The target is a Dabb family protein from Mycobacteriales.

Target sequence: MIKHVVAFKFRSEISDLDQQYIFAALNSFPDDYPTMRNWTLAPNSSNRDDTMSHAFIVEFDTRADLDAYLTGAAHEKFVQEVWRPAVKTQIIVTLESVGSIADSE

Starting nanobody, numbered sequentially along the chain: QVQLAESGGGLVQPGGSLRLSCSASGGFSGIVLFGWYRQAPGKQRELVASILLRGGDTTNYADSVKGRFTISRDNVEKRVYLEMNNLKPEDTAVYYCNAIKGGSMYWGQGTQVTVSS

Structure prediction before any mutation:
């Protein structure tokens, strides 16, 4: 199982309404990508670090499913036309199990 | 590819009303969101209303237009509307229809709304 995590912060000129419009677009991704599992988009509620304002988390069964999403024409178009103009900074991590770990997620 | 066409703009007096209309080539197929943006001279384009076409048509509005503007859709005519009431001079702008389909944004060419005595 592959977990893909994107933490991000919008550029200061992006209004709350524009942010909500983009959230609705992001939340539509599981309908467009049936290989996506456990989609979560949420604000950062940390009292310790507010560098990033939001994150989304999604799971794929295989690396191939993740790669098909990331390299697809629709994804590239979204990144260029919607995401890059709106996002000031982000951290992207992709997580794979490296071995057996006691169940405590 | 989606082509969007706006209509219904014009000149009105303060306190007047207009209804903007937006049609999409291919109807609503694959479109998840419509938005109405506006751009006044010398200002940044801003989103004023949106409608999520999933489920029960969730709508959202900018504070500056809330209570005065209403976004809606007609599933038979495949059009999205912006009903603008109690118009003010600060509502003067080019209004653009926007749609999100397949993760991409599509824009119309815009329709001018002028609110002036």
């Amino acid at each position: 199982m592959i977990k893909h995590v994107v933490a991000f912060k919008f550029r200061s000129e992006i209004s709350d309404l524009d942010q909500q419009y983009i959230f609705a677009a992001l939340n539509s991704f599981p309908d467009d990508y049936p290989t996506m599992r456990n989609w979560t988009l949420a604000p950062n509620s940390s009292n310790r670090d507010d560098t990033m304002s939001h994150a989304f988390i999604v799971e794929f069964d295989t690396r191939a499913d993740l790669d098909a999403y990331l390299t697809g024409a629709a994804h590239e178009k979204f990144v260029q036309e919607v995401w890059r103009p709106a996002v000031k900074t982000q951290i992207i991590v992709t997580l794979e199990s490296v071995g057996s770990i006691a169940d405590s997620e | 590819q989606v082509q969007l066409a706006e209509s219904g703009g014009g000149l009105v007096q303060p306190g007047g009303s207009l209804r903007l209309s937006c049609s999409a080539s291919g109807g609503f197929s694959g479109i998840v969101l419509f938005g109405w943006y506006r751009q006044a001279p010398g200002k940044q384009r801003e989103l004023v209303a949106s409608i999520l076409l999933r489920g029960g048509d969730t709508t959202n509005y900018a504070d500056s237009v809330k209570g005065r503007f209403t976004i809606s859709r007609d599933n038979v005519e495949k059009r999205v509307y912006l009903e603008m009431n109690n118009l003010k001079p600060e509502d003067t702008a080019v209004y653009y229809c926007n749609a999100i389909k397949g993760g991409s944004m599509y824009w119309g060419q815009g329709t001018q709304v002028t609110v002036s005595s």

All structures and outcomes here come from computer prediction, and none has been measured.

The first step is G35D/M105P, and predicted affinity falls sharply. In the starting design, CDR1 Gly35 hydrogen-bonds through its backbone to target Tyr21, while CDR3 Met105 rests against that ring and target Val82. The variant cannot be placed reliably on the target. Aspartate may crowd the tyrosine with a charge, and proline may restrict the loop while shortening its hydrophobic reach.

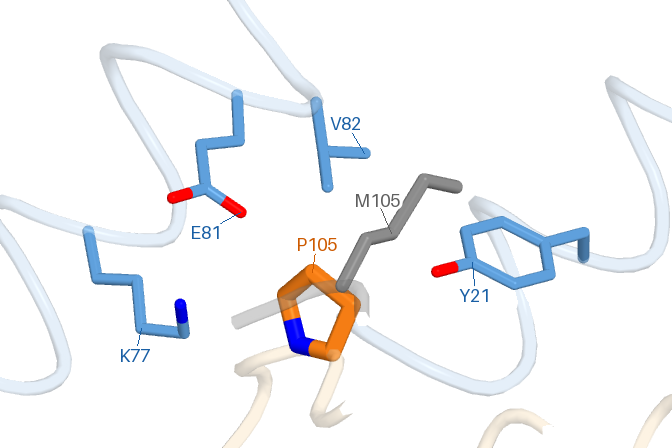
M105P near target Tyr21 and Val82, with the old side chain gray, the new one orange and target residues blue. Dashes in these pictures mark polar contacts in a single prediction; the discussion ignores those that don't recur across predictions.

With L33M/S104E, predicted affinity is about level with the start. CDR1 Leu33 lies against target Tyr21, Ala24 and Ala25, and methionine keeps only the first two. In CDR3, Glu104 meets target Ala74 where serine met Lys77, and the backbone of Gly103 gains a hydrogen bond to target Ser28. Gains and losses may cancel, and the starting design is retained.

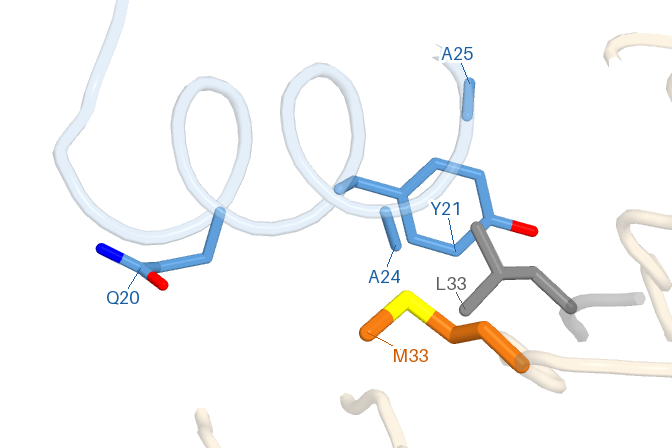
L33M beside target Tyr21, Ala24 and Ala25.

The CDR2 pair L52W/R54K ranks worse than the start. Leu52 only grazes target Ala24, but Arg54 forms a salt bridge with target Asp31 and a hydrogen bond to the backbone of target Asn27. The variant's placement is uncertain. Lysine keeps the charge yet may struggle to serve both partners, or tryptophan may be too bulky.

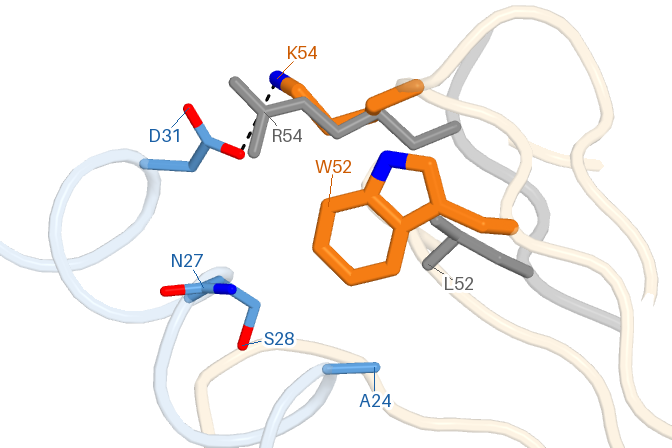
L52W/R54K with target Ala24, Asn27 and Asp31.

G35F/S50L is expected to be a weaker binder than the start. Gly35 and CDR2 Ser50 both adjoin target Tyr21, and enlarging them leaves no dependable model of the complex. As with Asp35, a plausible reading is that added side-chain atoms take up room the tyrosine needs.

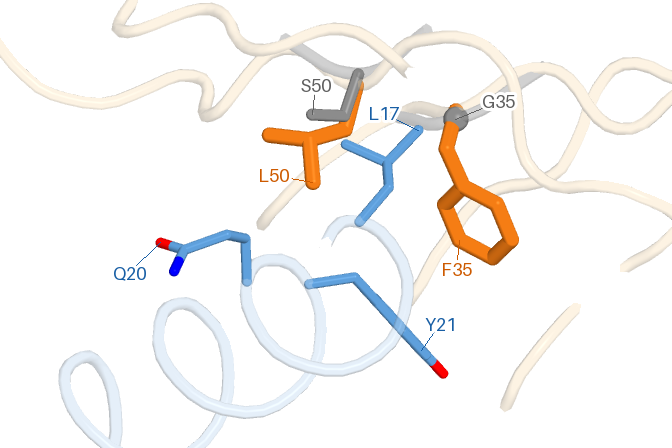
G35F/S50L near target Leu17, Gln20 and Tyr21.

Next comes V32N/N98F, a poorer predicted binder than the start. CDR1 Val32 sits against target Ser28, and CDR3 Asn98 both touches and hydrogen-bonds to target Tyr21. No clear binding arrangement emerges for the variant. Phenylalanine cannot supply the side-chain hydrogen bond, though the more polar residue at 32 may share the cost.

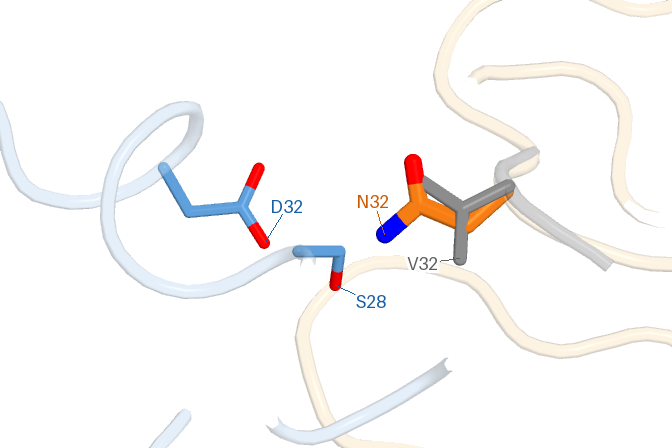
V32N near target Ser28 and Asp32, with the variant overlaid on the earlier design's pose.

L33F/F34Y, in CDR1, ranks much worse than the start. Leu33 covers target Tyr21, Ala24 and Ala25, whereas Phe34 hardly reaches Tyr21. The new contacts cannot be read with confidence. Flexible methionine is accommodated at 33, so a rigid ring may fit poorly against this helix, but the added hydroxyl at 34 could also matter.

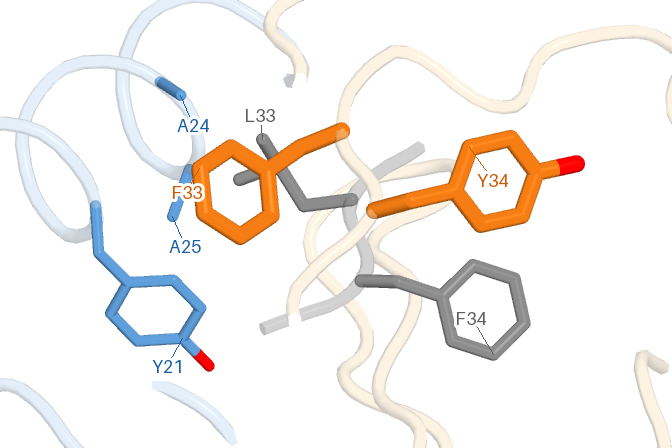
L33F/F34Y beside target Tyr21, Ala24 and Ala25.

For R54L/S104Y, predicted affinity drops far below that of the start. Leucine can make neither of Arg54's polar links to target Asn27 and Asp31, and a large ring replaces the serine beside target Lys77. With no trustworthy placement for the variant, the lost salt bridge is only a possible cause.

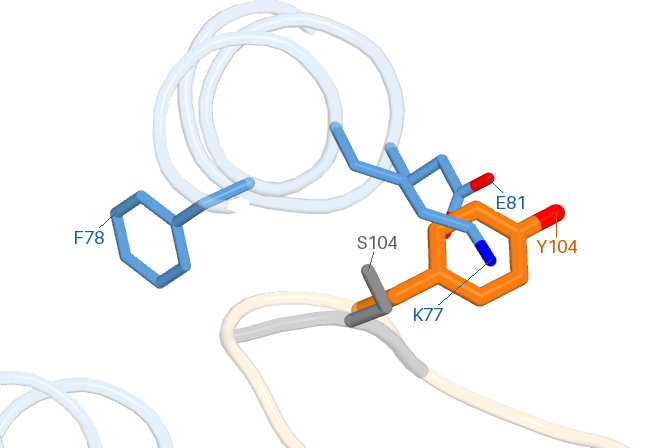
S104Y near target Lys77, Phe78 and Glu81, with the variant overlaid on the earlier design's pose.

F34V/G102S ranks better than the start and becomes the best design so far. Before and after, CDR1 residue 34 just brushes target Tyr21, and CDR3 residue 102 is in marginal contact with target Asp32 and Ala74. These contacts do not explain the gain, which might come from how the loops are supported.

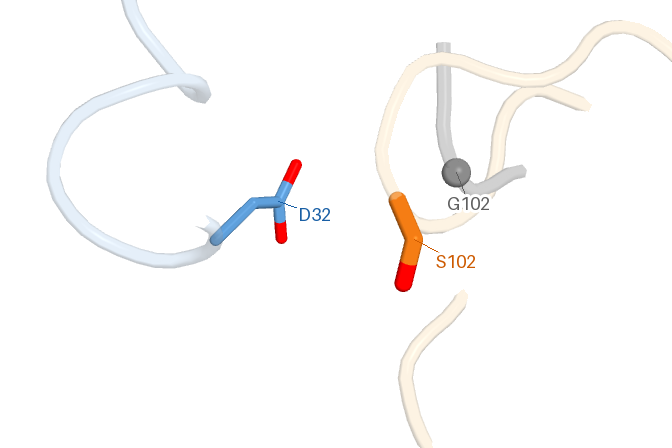
G102S beside target Asp32.

On this new background, V32N/S102G lowers predicted affinity. Asn32 still meets target Ser28, as valine did, and the restored Gly102 remains at the fringe of target Asp32 and Ala74. The contacts show no obvious cause, although both variants carrying Asn32 lose ground, which hints at a preference for a nonpolar residue there.

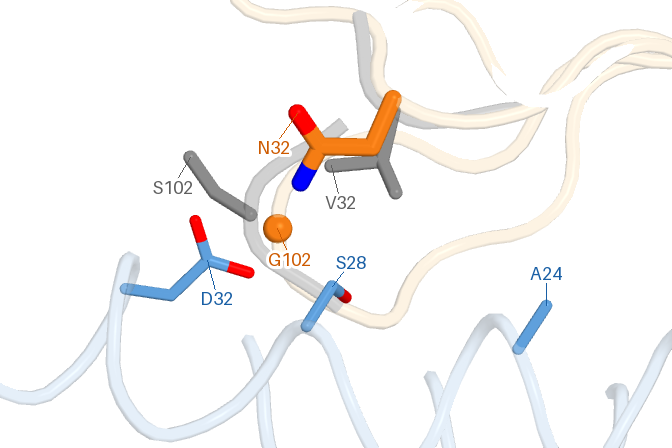
V32N/S102G with target Ala24, Ser28 and Asp32.

G55E/S102G is a poorer predicted binder than the best design so far. CDR2 residue 55 has no lasting contact with the target in either form, and residue 102 loses its faint touch on target Ala74. Elsewhere, a hydrogen bond from framework Tyr37 to target Asp18 disappears, so the effect may be indirect.

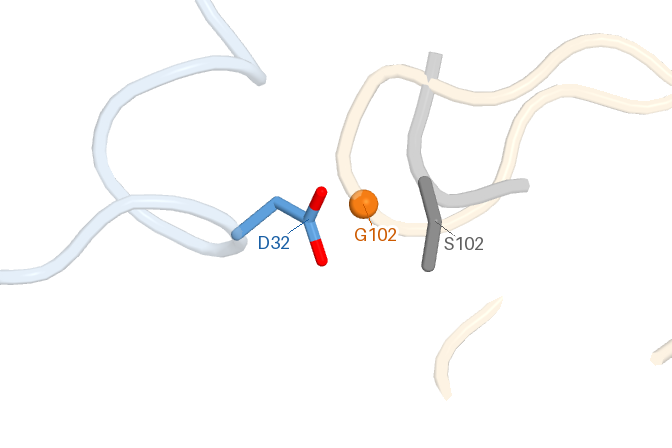
S102G near target Asp32.

F28L/S102G leaves predicted affinity essentially unchanged, and the F34V/G102S design stays in place. Neither phenylalanine nor leucine at CDR1 position 28 engages the target consistently, and Gly102 merely skims target Ala74. Ser102 therefore seems dispensable, at least alongside Leu28.

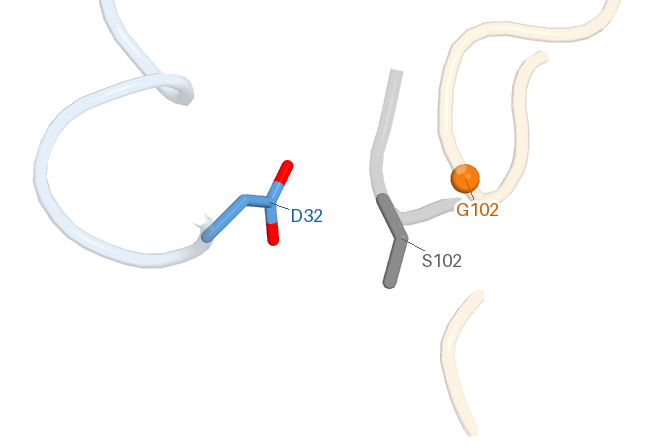
S102G and target Asp32.

L33A/M105F is expected to be a much stronger binder and takes over as the best design so far. Phe105 keeps methionine's contact with target Val82 and its backbone hydrogen bond to target Lys77, and adds contact with Tyr21. Ala33 still touches that tyrosine but gives up target Ala24 and Ala25. Ser102 and the Gly103 backbone now hydrogen-bond to target Asp32 and Ser28 respectively. The Tyr37 hydrogen bond is lost, as is close packing of Arg54 on target Asp31 and of Ser104 on target Lys77. A ring spanning two target helices is an attractive explanation, but the smaller residue at 33 may also help the binder settle.

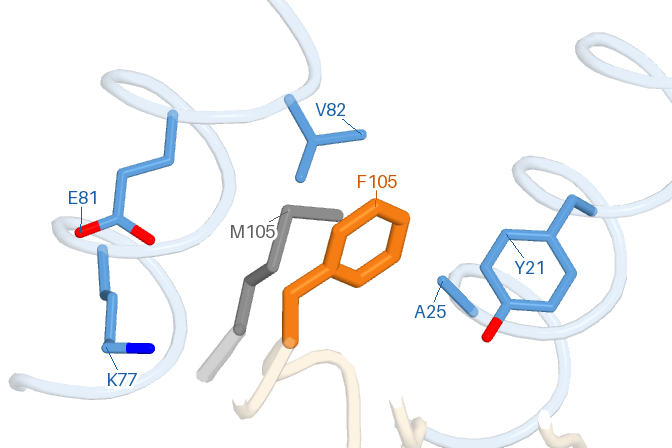
M105F among target Tyr21, Ala25, Lys77 and Val82.

Against that design, G103L/F105N ranks much worse. CDR3 Leu103 reaches target Phe29, Asp32, Tyr33 and Ala74, and its backbone hydrogen bond moves from target Ser28 to Asp32, against which Ser102 no longer packs. Asn105 scarcely reaches target Tyr21 and Val82. The new contacts at 103 apparently cannot make up for the missing ring, or themselves displace the loop.

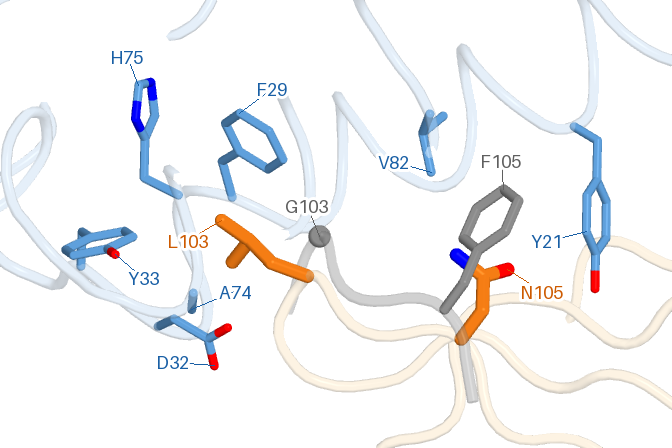
G103L/F105N with target Tyr21, Phe29, Asp32, Tyr33, Ala74 and Val82.

Predicted affinity also falls steeply with I100T/F105N. CDR3 Ile100 lies on target Tyr21 and Ala25, and Phe105 on Tyr21 and Val82. With both made smaller and more polar, the model finds no convincing fit, probably because too little hydrophobic surface remains around the tyrosine.

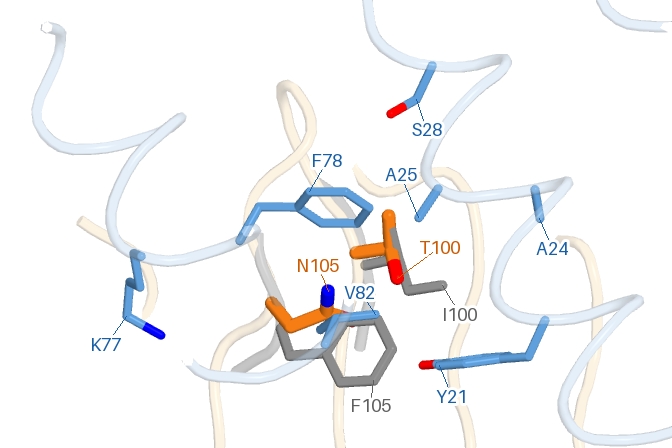
I100T/F105N near target Tyr21, Ala25 and Val82.

S102R/F105I is a far poorer predicted binder than the best design so far. Arg102 replaces serine's hydrogen bond to target Asp32 with a salt bridge. Ile105 holds on to target Val82 but loses Tyr21 and the backbone bond to Lys77. Hydrophobicity alone seems insufficient at 105, where the ring's reach and shape may count.

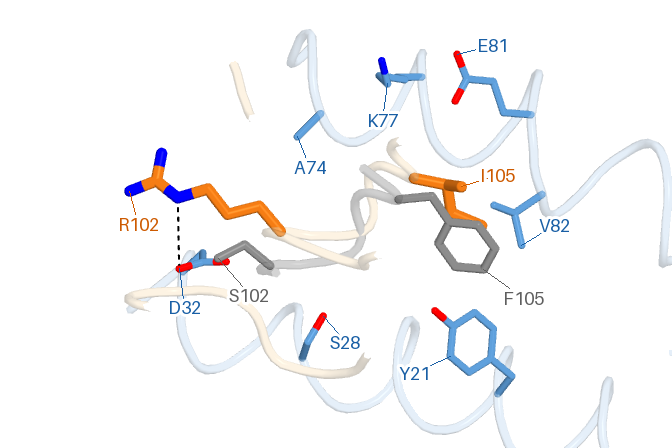
S102R/F105I with target Tyr21, Asp32, Lys77 and Val82.

With S104F/F105R, the design is expected to be a much weaker binder. Phe104 spreads over target Ala73, Ala74 and Lys77, going well beyond serine's light touch. Arg105, like isoleucine, retains only target Val82. A ring at the neighboring position does not appear to replace the one against target Tyr21.

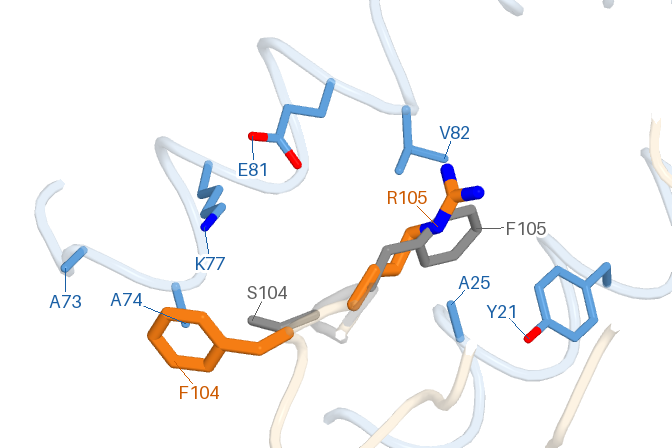
S104F/F105R among target Tyr21, Ala73, Ala74, Lys77 and Val82.

V32D/R54S ranks worse than the best design so far. The binder's new Asp32 still touches target Ser28 but brings a negative charge close to target Asp31, while Ser54 gives up the salt bridge to that same residue. Ile100 gains contact with target Ala24, yet trading attraction for repulsion probably outweighs it.

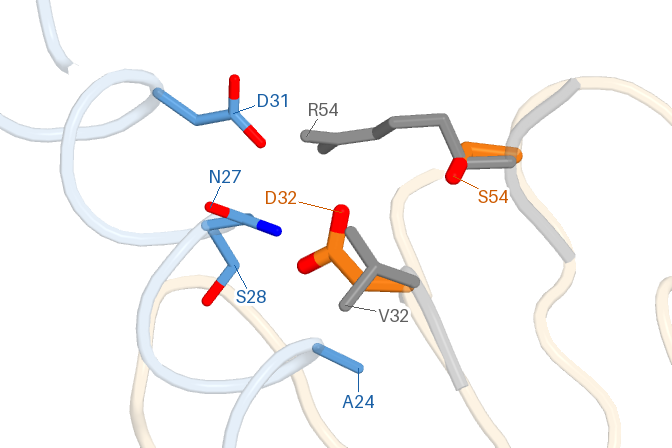
V32D/R54S near target Asn27, Ser28 and Asp31.

Predicted affinity falls with I100Y/S104L. Tyr100 keeps target Ala25 and hydrogen-bonds to target Asp32, but leaves Tyr21. Leu104 settles against target Ala74 and Lys77, while Leu52 and Phe105 pick up target Ala24 and Ala25 respectively. Ser102 loses its hold on target Asp32, and Gly103's backbone bond shifts there from Ser28. The added contacts may be worth less than isoleucine's fit against Tyr21.

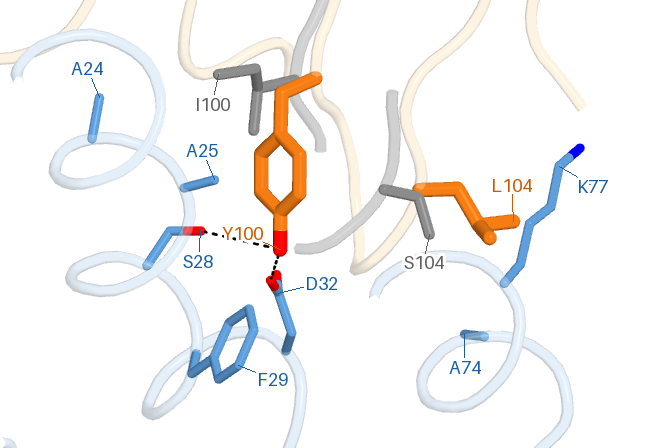
I100Y/S104L with target Ala25, Ser28, Asp32, Ala74 and Lys77.

G55E/S102G, now applied to the design carrying Ala33 and Phe105, ranks better and is kept. Glu55 still makes no persistent target contact, and Gly102 gives up the hydrogen bond to target Asp32, only brushing the nearby surface. Phe105 gains target Ala25 and loses its backbone bond to Lys77. Glycine may let the ring seat differently, but the contacts do not settle the cause. The same pair lowered predicted affinity earlier, so its effect seems to depend on the background.

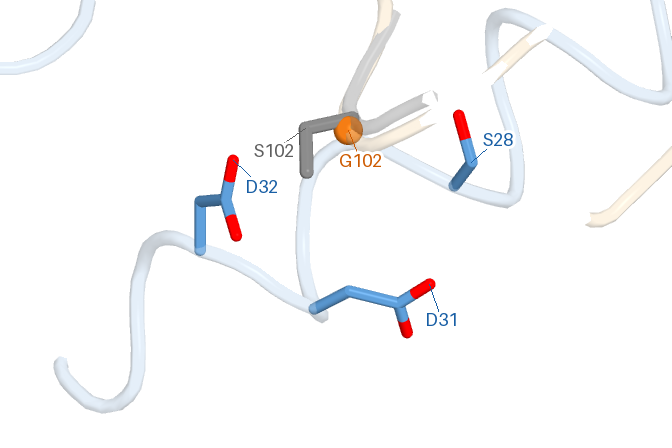
S102G near target Ser28, Asp31 and Asp32.

That design is the best overall. It carries L33A/F34V/G55E/M105F, with position 102 back at its original glycine. Its interface is modelled with confidence, and it is expected to be a much stronger binder than the start.

Final sequence: QVQLAESGGGLVQPGGSLRLSCSASGGFSGIVAVGWYRQAPGKQRELVASILLREGDTTNYADSVKGRFTISRDNVEKRVYLEMNNLKPEDTAVYYCNAIKGGSFYWGQGTQVTVSS

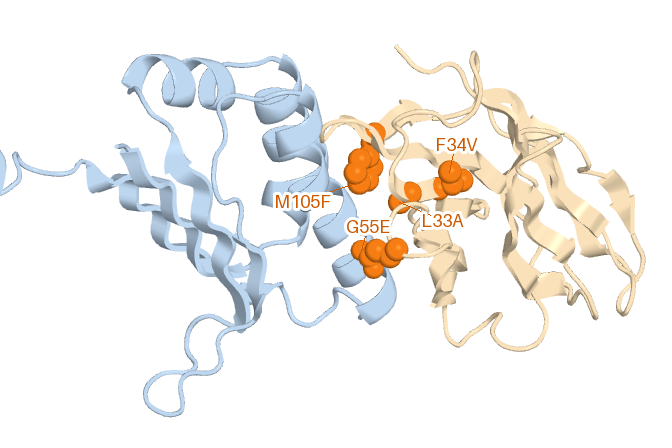
The final complex, with the target pale blue, the binder pale orange and side chains that differ from the start as orange spheres.

The predictions favor a binder that encloses target Tyr21. Phenylalanine at 105 links that ring to target Ala25 and Val82, and isoleucine at 100 covers Tyr21 and Ala25. Small residues at 33, 35 and 50 appear to leave the tyrosine room, Asn98 and the Gly35 backbone hydrogen-bond to it, and framework Tyr37 and Leu47 complete the enclosure. Farther along the helix, the favored design has nonpolar Val32 against target Ala24 and Ser28, a Gly103 backbone bond to Ser28, and Arg54 pairing with target Asp31 and the Asn27 backbone.

The predictions disfavor variants that replace Phe105, Ile100, Asn98 or Arg54, add bulk at 35 or 50, put a ring at 33, or bring an acid near target Asp31. Extra contacts from larger residues at 102 to 104 do not rescue designs that lose packing against Tyr21. Because every mutation is tested in a pair, these preferences for individual positions remain inferences.